Editing a minibinder against orotidine 5'-phosphate decarboxylase

The target is orotidine 5'-phosphate decarboxylase from Hyphomicrobiales.

Target sequence: MPEFDVWNPSPRERLIVPLDVASVDEACRAVDDLGDAVSFYKLGFQLLYASGFDLINTLKLAGKQVFIDLKLLDIDNTVKCGVESLARLGGTFLTIHAYPHAMRAAVEGRGANDLKLLGVTVMTNFDDEMLKEAGYRERANALVIKRSVQAKAAGMDGVICSAAEASAIRALVGRDLLLVTPGIRPADQSADDQRRIMTPGMAIENGSDYLVVGRPVLNAENRRAAADAIVREIETALDKRGGK

Starting binder sequence: MKKKTKKERIIEILEMLYKVETSSLKFLEENPDFAEGNPPEYEQMKQDFALARKVAKERLEEIKKQ

Co-folded model of the target and the binder:
Amino acid sequence: MPEFDVWNPSPRERLIVPLDVASVDEACRAVDDLGDAVSFYKLGFQLLYASGFDLINTLKLAGKQVFIDLKLLDIDNTVKCGVESLARLGGTFLTIHAYPHAMRAAVEGRGANDLKLLGVTVMTNFDDEMLKEAGYRERANALVIKRSVQAKAAGMDGVICSAAEASAIRALVGRDLLLVTPGIRPADQSADDQRRIMTPGMAIENGSDYLVVGRPVLNAENRRAAADAIVREIETALDKRGGK
Amino acid sequence: MKKKTKKERIIEILEMLYKVETSSLKFLEENPDFAEGNPPEYEQMKQDFALARKVAKERLEEIKKQ
Repeated sequence: MPEFDVWNPSPRERLIVPLDVASVDEACRAVDDLGDAVSFYKLGFQLLYASGFDLINTLKLAGKQVFIDLKLLDIDNTVKCGVESLARLGGTFLTIHAYPHAMRAAVEGRGANDLKLLGVTVMTNFDDEMLKEAGYRERANALVIKRSVQAKAAGMDGVICSAAEASAIRALVGRDLLLVTPGIRPADQSADDQRRIMTPGMAIENGSDYLVVGRPVLNAENRRAAADAIVREIETALDKRGGK
Repeated sequence: MKKKTKKERIIEILEMLYKVETSSLKFLEENPDFAEGNPPEYEQMKQDFALARKVAKERLEEIKKQ
């Protein structure tokens, strides 16, 4: 079987689909429907807890990579113990909020296991217009940079950031830190939306390693075709980037 | 010697993560300056941990009834 190399993934392996669905049964149907079109899924606490973590093993047995998106934050021994337990479940990525104490504890808990640790630099689900009005956007940008440098220094494997920030982070931390970027969607025909959209191609060109794409895949009429189109866009953008 | 059943392993992991979510929420409540001037992030994190804690507890109660 081909080995997944987290530091040199194929174009298809760079696409992560979050299973933001109401139930384990819906998640399993989506996975079956997508088949070989998607090889990497993200799970939040609702599905992780609802399945008693069995969904991780189900996905592994189906040959899928699993992103455990728990965003752990806690005092040092609790995070360490949590990561030790989660590392045994066979997931690929685990999120930790990017605060130095929590990140150090997570790296200690991961130890020699294969689990890759991603620091959540700033939560990226906030309304940009609200953030700009409050002046928070400038502080968020500076904080994303600071937390990315701290994540690298702590021995984390990567960070969660917006694709808009990827090039600035890459310039400072180099290629030894994975950049995982949510909020990616294919271009649409609306002229008003074009300048606000971070497309798969743009994200790759900006230096993203992994793209999290949810509703554009899960809500598509043809989910496999939607996933395949995104993968082709990633491949094209990687060729422009020199395949890195 | 008796090996842990699948149900016992699920309960063990859920109890551990329930403690983690509870500790995370308590940490935020005891450290309001943790936000570093990022009020939306701080409040969203508290909401997320509170919900995750609730979901873990509800699942534990469900499994223990079976």

Nothing here is measured; all structures and outcomes are computed predictions.

Trial 1. As a result of M16S/V55W, predicted affinity falls far below that of the starting design, which remains the baseline. Binder V55, in helix 3, rests against target F45, Q46 and Y49, while binder M16, in helix 1, only grazes target G82. The variant cannot be placed reliably on the target. Tryptophan may be too bulky for the space valine fills, but its effect cannot be separated from that of the serine.

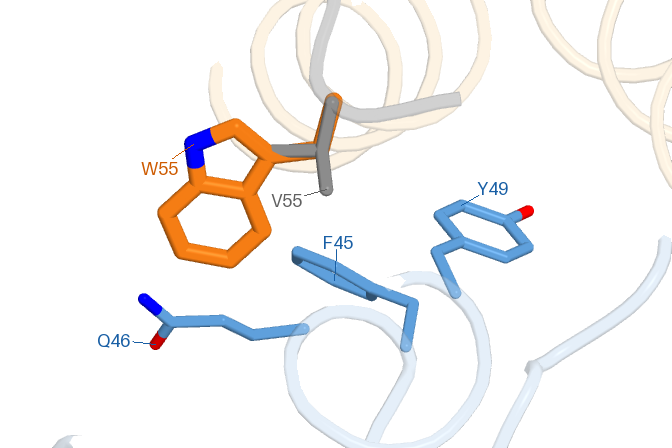
V55W beside target F45, Q46 and Y49, with the old side chain in gray, the new one in orange and target residues in blue. In every panel, a dashed line is a polar contact in that particular model; some don't hold up in repeat predictions, and the text doesn't count them.

Trial 2. When V20L/V55E is introduced into the baseline, predicted binding declines sharply. Binder V20, in helix 1, normally meets target T78, but the variant has no dependable bound position from which to read new contacts. A charge against target F45 and Y49 could be costly, as could a longer side chain at binder position 20. Neither edit is isolated, and both are dropped.

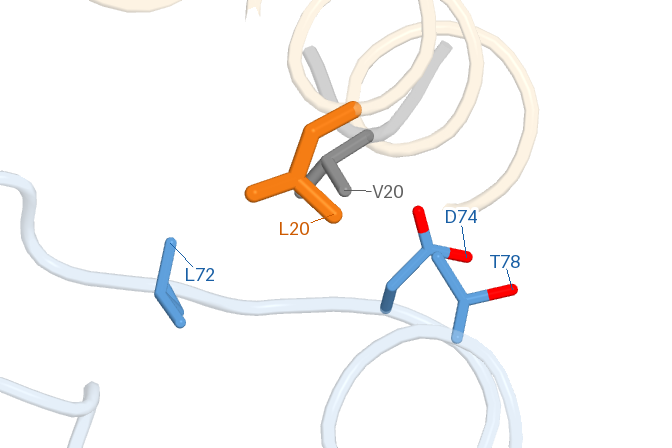
V20L with target L72, D74 and T78.

Trial 3. Against the baseline, N38L is predicted to make a better binder. The asparagine, in a binder loop, only brushes target Y136 and L143. Leucine settles against both and reaches target V122 and A140, while binder E41 gains a hydrogen bond to the backbone of target M123. This largely nonpolar patch probably favors a hydrocarbon side chain over an amide that must shed water to enter it. N38L joins the baseline.

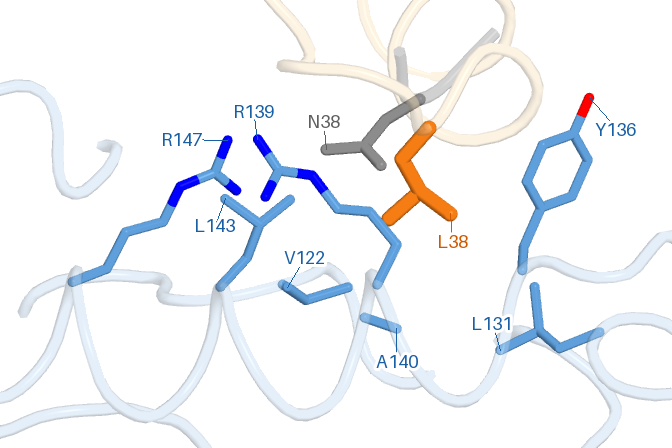
N38L among target V122, L131, Y136, R139, A140, L143 and R147.

Trial 4. Introducing V20H is expected to lower binding to the target greatly. Binder position 20 trades its contact with target T78 for one with target L72, and the backbone of binder G37 gains a hydrogen bond to target R139. These new contacts do not make up for the change, which suggests that a larger, polar ring fits poorly where a compact valine sits. The baseline keeps V20.

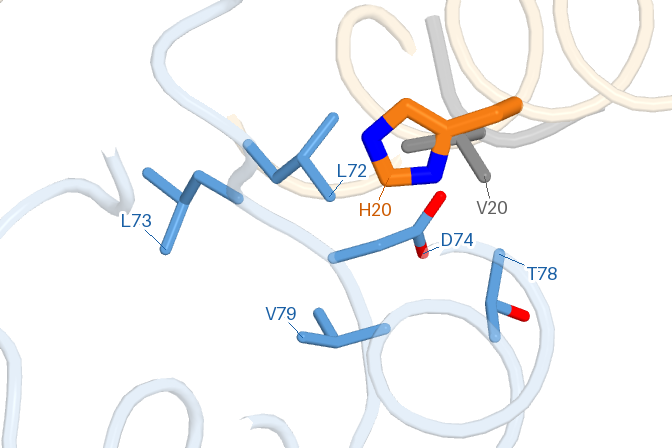
V20H with target L72, L73, D74, T78 and V79.

Trial 5. Variant L17F, modelled against the target, shows a large gain in affinity. In the baseline, L17 of binder helix 1 touches target Y49, F53 and L70. Phenylalanine keeps these partners and adds target G82 and L86. Nearby, binder L14 now meets target G52, and binder M16 meets target S85. The broader ring plausibly fills this aromatic and aliphatic pocket more completely, seating the helix more closely. L17F is carried forward with N38L.

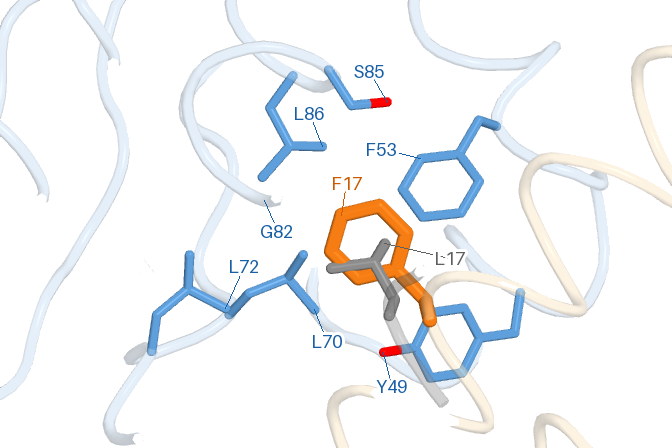
L17F among target Y49, F53, L70, L72, G82, S85 and L86.

Trial 6. The A56H variant is built from the new baseline and is predicted to be much the weaker binder. Binder A56, in helix 3, holds its methyl group against target Y49. With histidine, no convincing complex emerges. The helix probably runs too close to the tyrosine to admit a ring, and the edit is discarded.

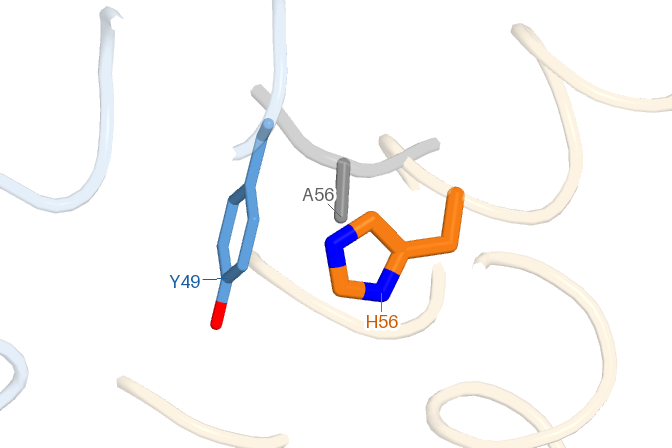
A56H next to target Y49.

Trial 7. With A52M, predicted affinity holds about level. Binder A52, one helical turn from A56, leans on target F45. Methionine preserves that contact and extends to target L70. There seems to be room for a flexible nonpolar chain here, although the cost of ordering it may cancel the benefit of the added packing. The baseline keeps alanine.

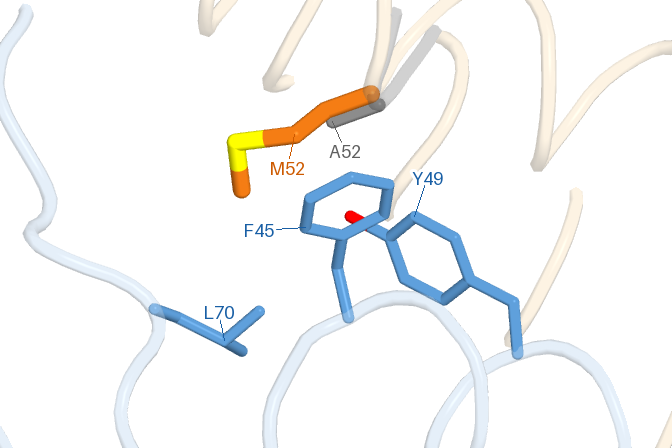
A52M with target F45, Y49 and L70.

Trial 8. When F27L/L51E is introduced into the baseline, predicted binding improves. Binder F27, in helix 1, covers target L73, D74, I75 and H101, whereas leucine keeps only L73 and D74. Binder position 51, in helix 3, lies against target F45 as either leucine or glutamate. Elsewhere, binder E36 loses its contact with target L143 and its salt bridge to target R147. These contacts do not explain the gain, and neither edit can be credited alone. Both enter the baseline.

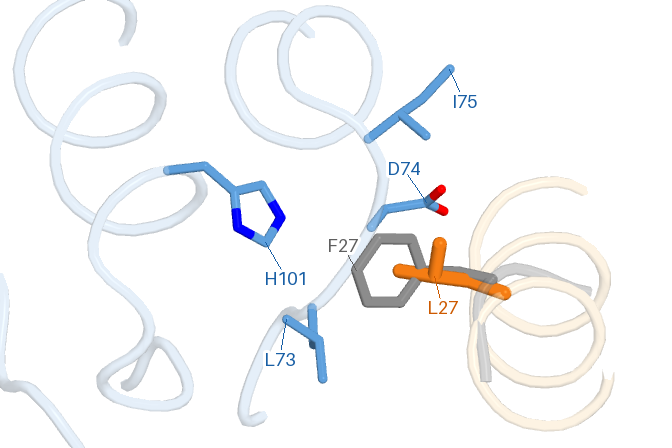
F27L with target L73, D74, I75 and H101.

Trial 9. Against the baseline, L38F is predicted to leave binding essentially unchanged. The ring retains the leucine's contacts with target V122, Y136 and A140 and adds target F126, L131 and L143. Binder E36 recovers its links to target L143 and R147, and its backbone forms a hydrogen bond to target R139. Leucine may already capture most of what this nonpolar patch offers, and it stays in the baseline.

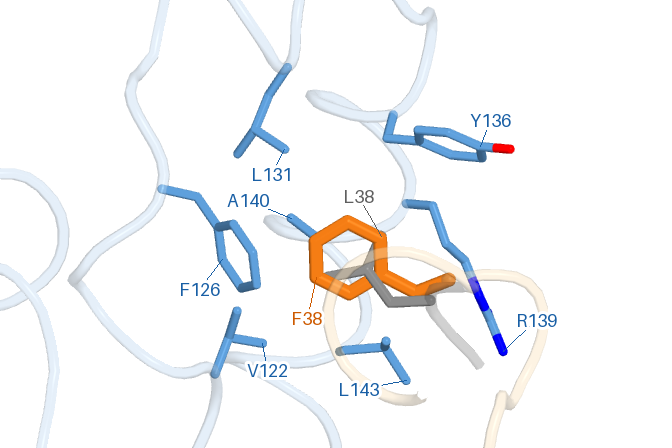
L38F among target V122, F126, L131, Y136, R139, A140 and L143.

Trial 10. Introducing D48P lowers computed binding severely. Binder D48 makes only glancing contact with target F45 and M123, yet the variant has no trustworthy placement on the target. The likely cause lies within the binder: proline lacks a backbone amide hydrogen and could kink helix 3, which carries interface residues on either side of this position. The edit is dropped.

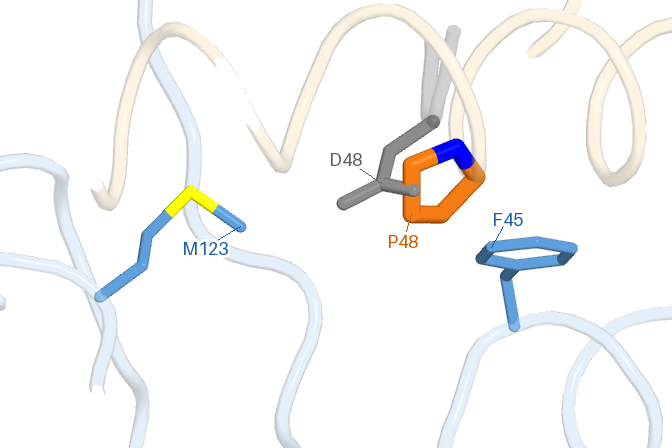
D48P near target F45 and M123, with the variant laid onto the baseline's pose.

Trial 11. Variant L28W shows a large predicted loss in affinity. Binder L28, in helix 1, scarcely reaches target L73, and with tryptophan the arrangement of the complex becomes uncertain. So slight an original contact does not account for the loss. The indole may crowd the target or disturb the packing of the binder's own helices. The baseline keeps L28.

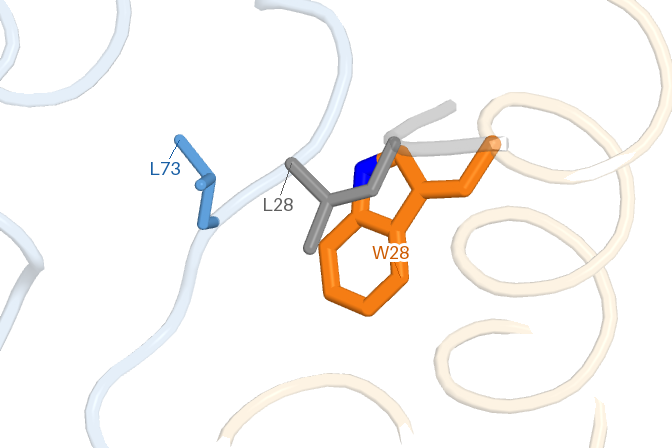
L28W next to target L73.

Trial 12. The S24A/R59H variant is predicted to be neither clearly stronger nor weaker than the baseline. At binder position 24, in helix 1, alanine gives up the serine's side-chain hydrogen bonds to target D74 and the backbone of target L73, though its own backbone still bonds to D74. In helix 3, binder H59 loses the arginine's hydrogen bond to the backbone of target A50 but lies against target Y49 and A50. Binder V20 leaves target T78, while binder E36 engages target R139, L143 and R147. Gains and losses may offset each other, and neither edit is kept.

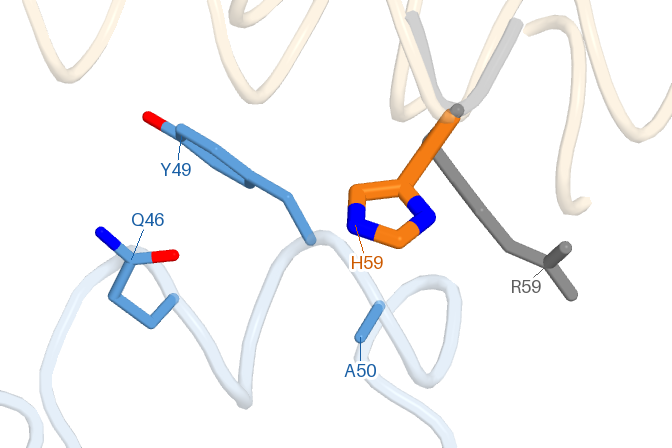
R59H with target Q46, Y49 and A50.

Trial 13. After V55L, predicted affinity stays about the same. Binder L55 keeps the valine's contacts with target F45 and Q46 but loses target Y49, and binder E36 again reaches target L143 and R147. A modestly larger aliphatic side chain appears acceptable here. That is compatible with bulk or charge being the problem in trials 1 and 2, without proving it. The baseline keeps V55.

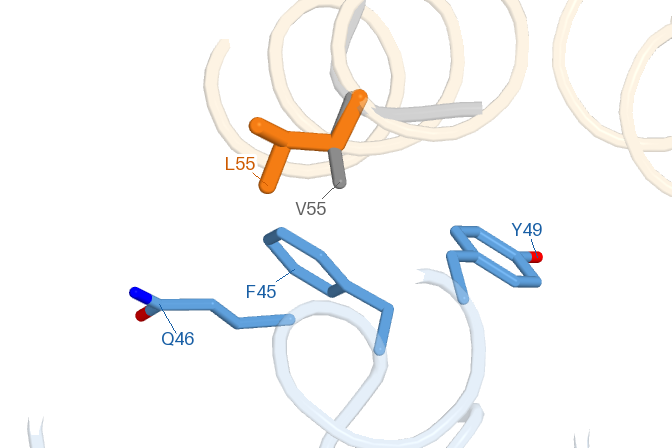
V55L with target F45, Q46 and Y49.

Trial 14. When S23I/M45I is introduced into the baseline, modelled binding declines steeply. Binder S23, in helix 1, forms a hydrogen bond to target D74, and binder M45, in helix 3, rests on target H97. The variant finds no well-defined binding position. Isoleucine cannot replace the serine's hydroxyl, and its shorter, branched shape may fit badly in place of methionine. Either edit or both could be responsible, and both are dropped.

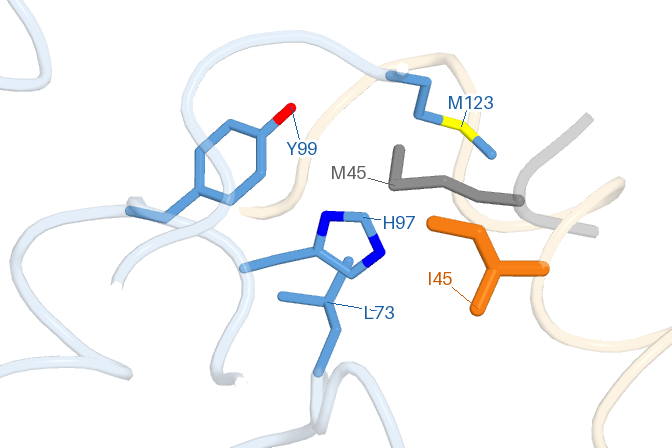
M45I with target L73, H97, Y99 and M123.

Trial 15. Against the baseline, F34I is predicted to give a roughly equal binder. Binder F34, in helix 2, touches target L73 and Y99, while isoleucine keeps only Y99. Neither the aromatic ring nor its reach to L73 seems essential, provided a nonpolar side chain still meets the tyrosine. The baseline keeps F34.

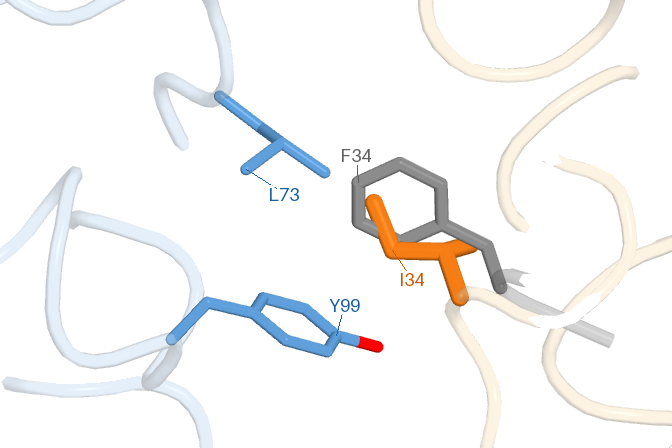
F34I with target L73 and Y99.

Trial 16. Introducing F34H is expected to lower binding by a wide margin. Histidine holds no persistent contact with target L73, Y99 or any other target residue. The losses spread: binder L38 leaves target Y136, binder E41 loses its salt bridge to target R147, and binder Q44 leaves target F126. Since isoleucine is tolerated, nonpolar character probably matters more here than ring shape, and may help keep the neighboring loop seated. The edit is discarded.

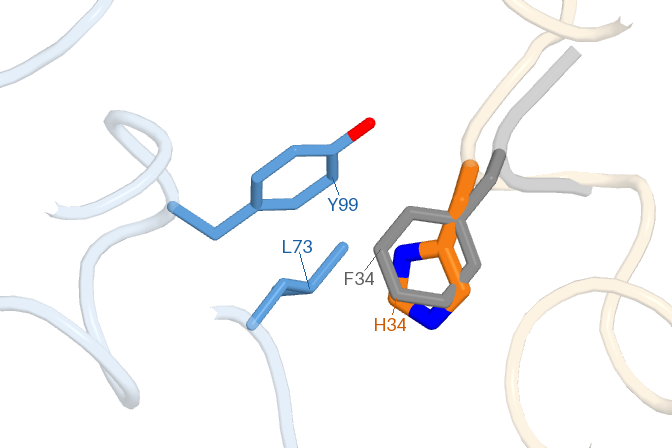
F34H with target L73 and Y99.

Trial 17. Variant E21N, modelled against the target, shows no appreciable change in affinity. Binder E21, in helix 1, both lies against target Y49 and forms a hydrogen bond to it, and asparagine keeps only the bond. Binder L28 gains target L73, and binder E36 gains target R139 and L143, while binder L14 and F17 lose target G52 and G82, respectively. A neutral hydrogen-bonding group appears to serve the tyrosine about as well as a charged one. The baseline keeps E21.

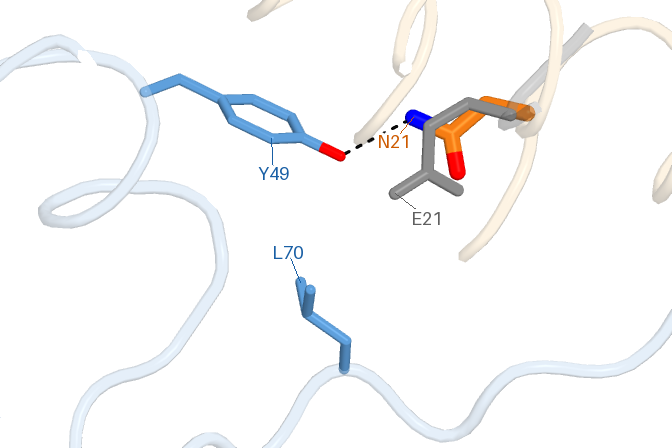
E21N with target Y49 and L70.

Trial 18. The I13L/Q44A variant is built from the baseline and is predicted to bind about as strongly. Binder position 13, in helix 1, still meets target F53, and binder position 44, in helix 3, still meets target M123 and F126, suggesting that the glutamine's amide contributes little. Binder E36 once more engages target R139, L143 and R147 without a net benefit. Neither edit is kept.

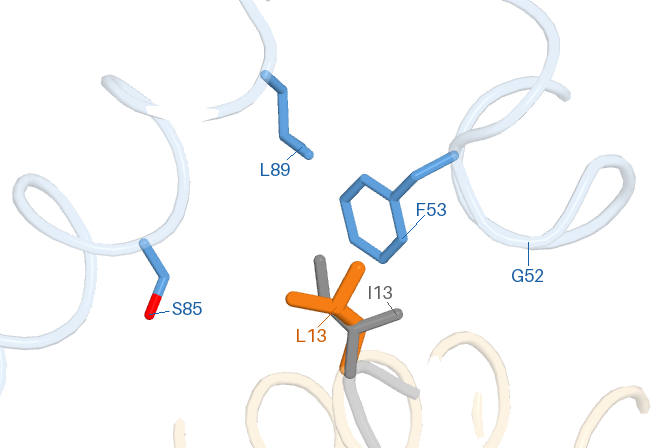
I13L with target G52, F53, S85 and L89.

The best design overall is the baseline set in trial 8, L17F/F27L/N38L/L51E. It is predicted to bind far better than the starting design, and its interface is modelled with confidence.

Final binder sequence: MKKKTKKERIIEILEMFYKVETSSLKLLEENPDFAEGLPPEYEQMKQDFAEARKVAKERLEEIKKQ

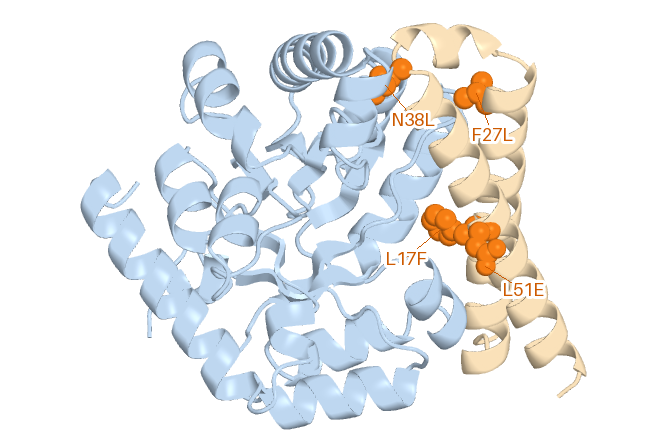
The whole final complex, with the target in pale blue, the binder in pale orange and the side chains that differ from the start as orange spheres.

The predictions favor a binder that fills the target's nonpolar patches. The clearest gains come from phenylalanine at binder position 17, among target Y49, F53, L70 and L86, and from leucine at binder position 38, against target V122, Y136 and A140, where phenylalanine does about as well. Binder position 34 needs a nonpolar side chain, aromatic or aliphatic, against target Y99. Binder L27 and E51 are favored as a pair, for reasons the contacts do not reveal.

Around target F45 and Y49, the models favor alanine at binder position 56 and accept valine or leucine at 55, alanine or methionine at 52, and a hydrogen-bonding glutamate or asparagine at 21. Valine suits binder position 20, beside target T78. Binder S23 and M45, facing target D74 and H97, are safest retained, although they are only tested together.

The predictions argue against histidine at binder positions 20, 34 and 56, tryptophan at 28 and proline at 48, and less certainly against great bulk or negative charge at 55. A position with little target contact can still be sensitive to editing. Added contacts, including the recurring salt bridge from binder E36 to target R147, do not reliably raise predicted affinity.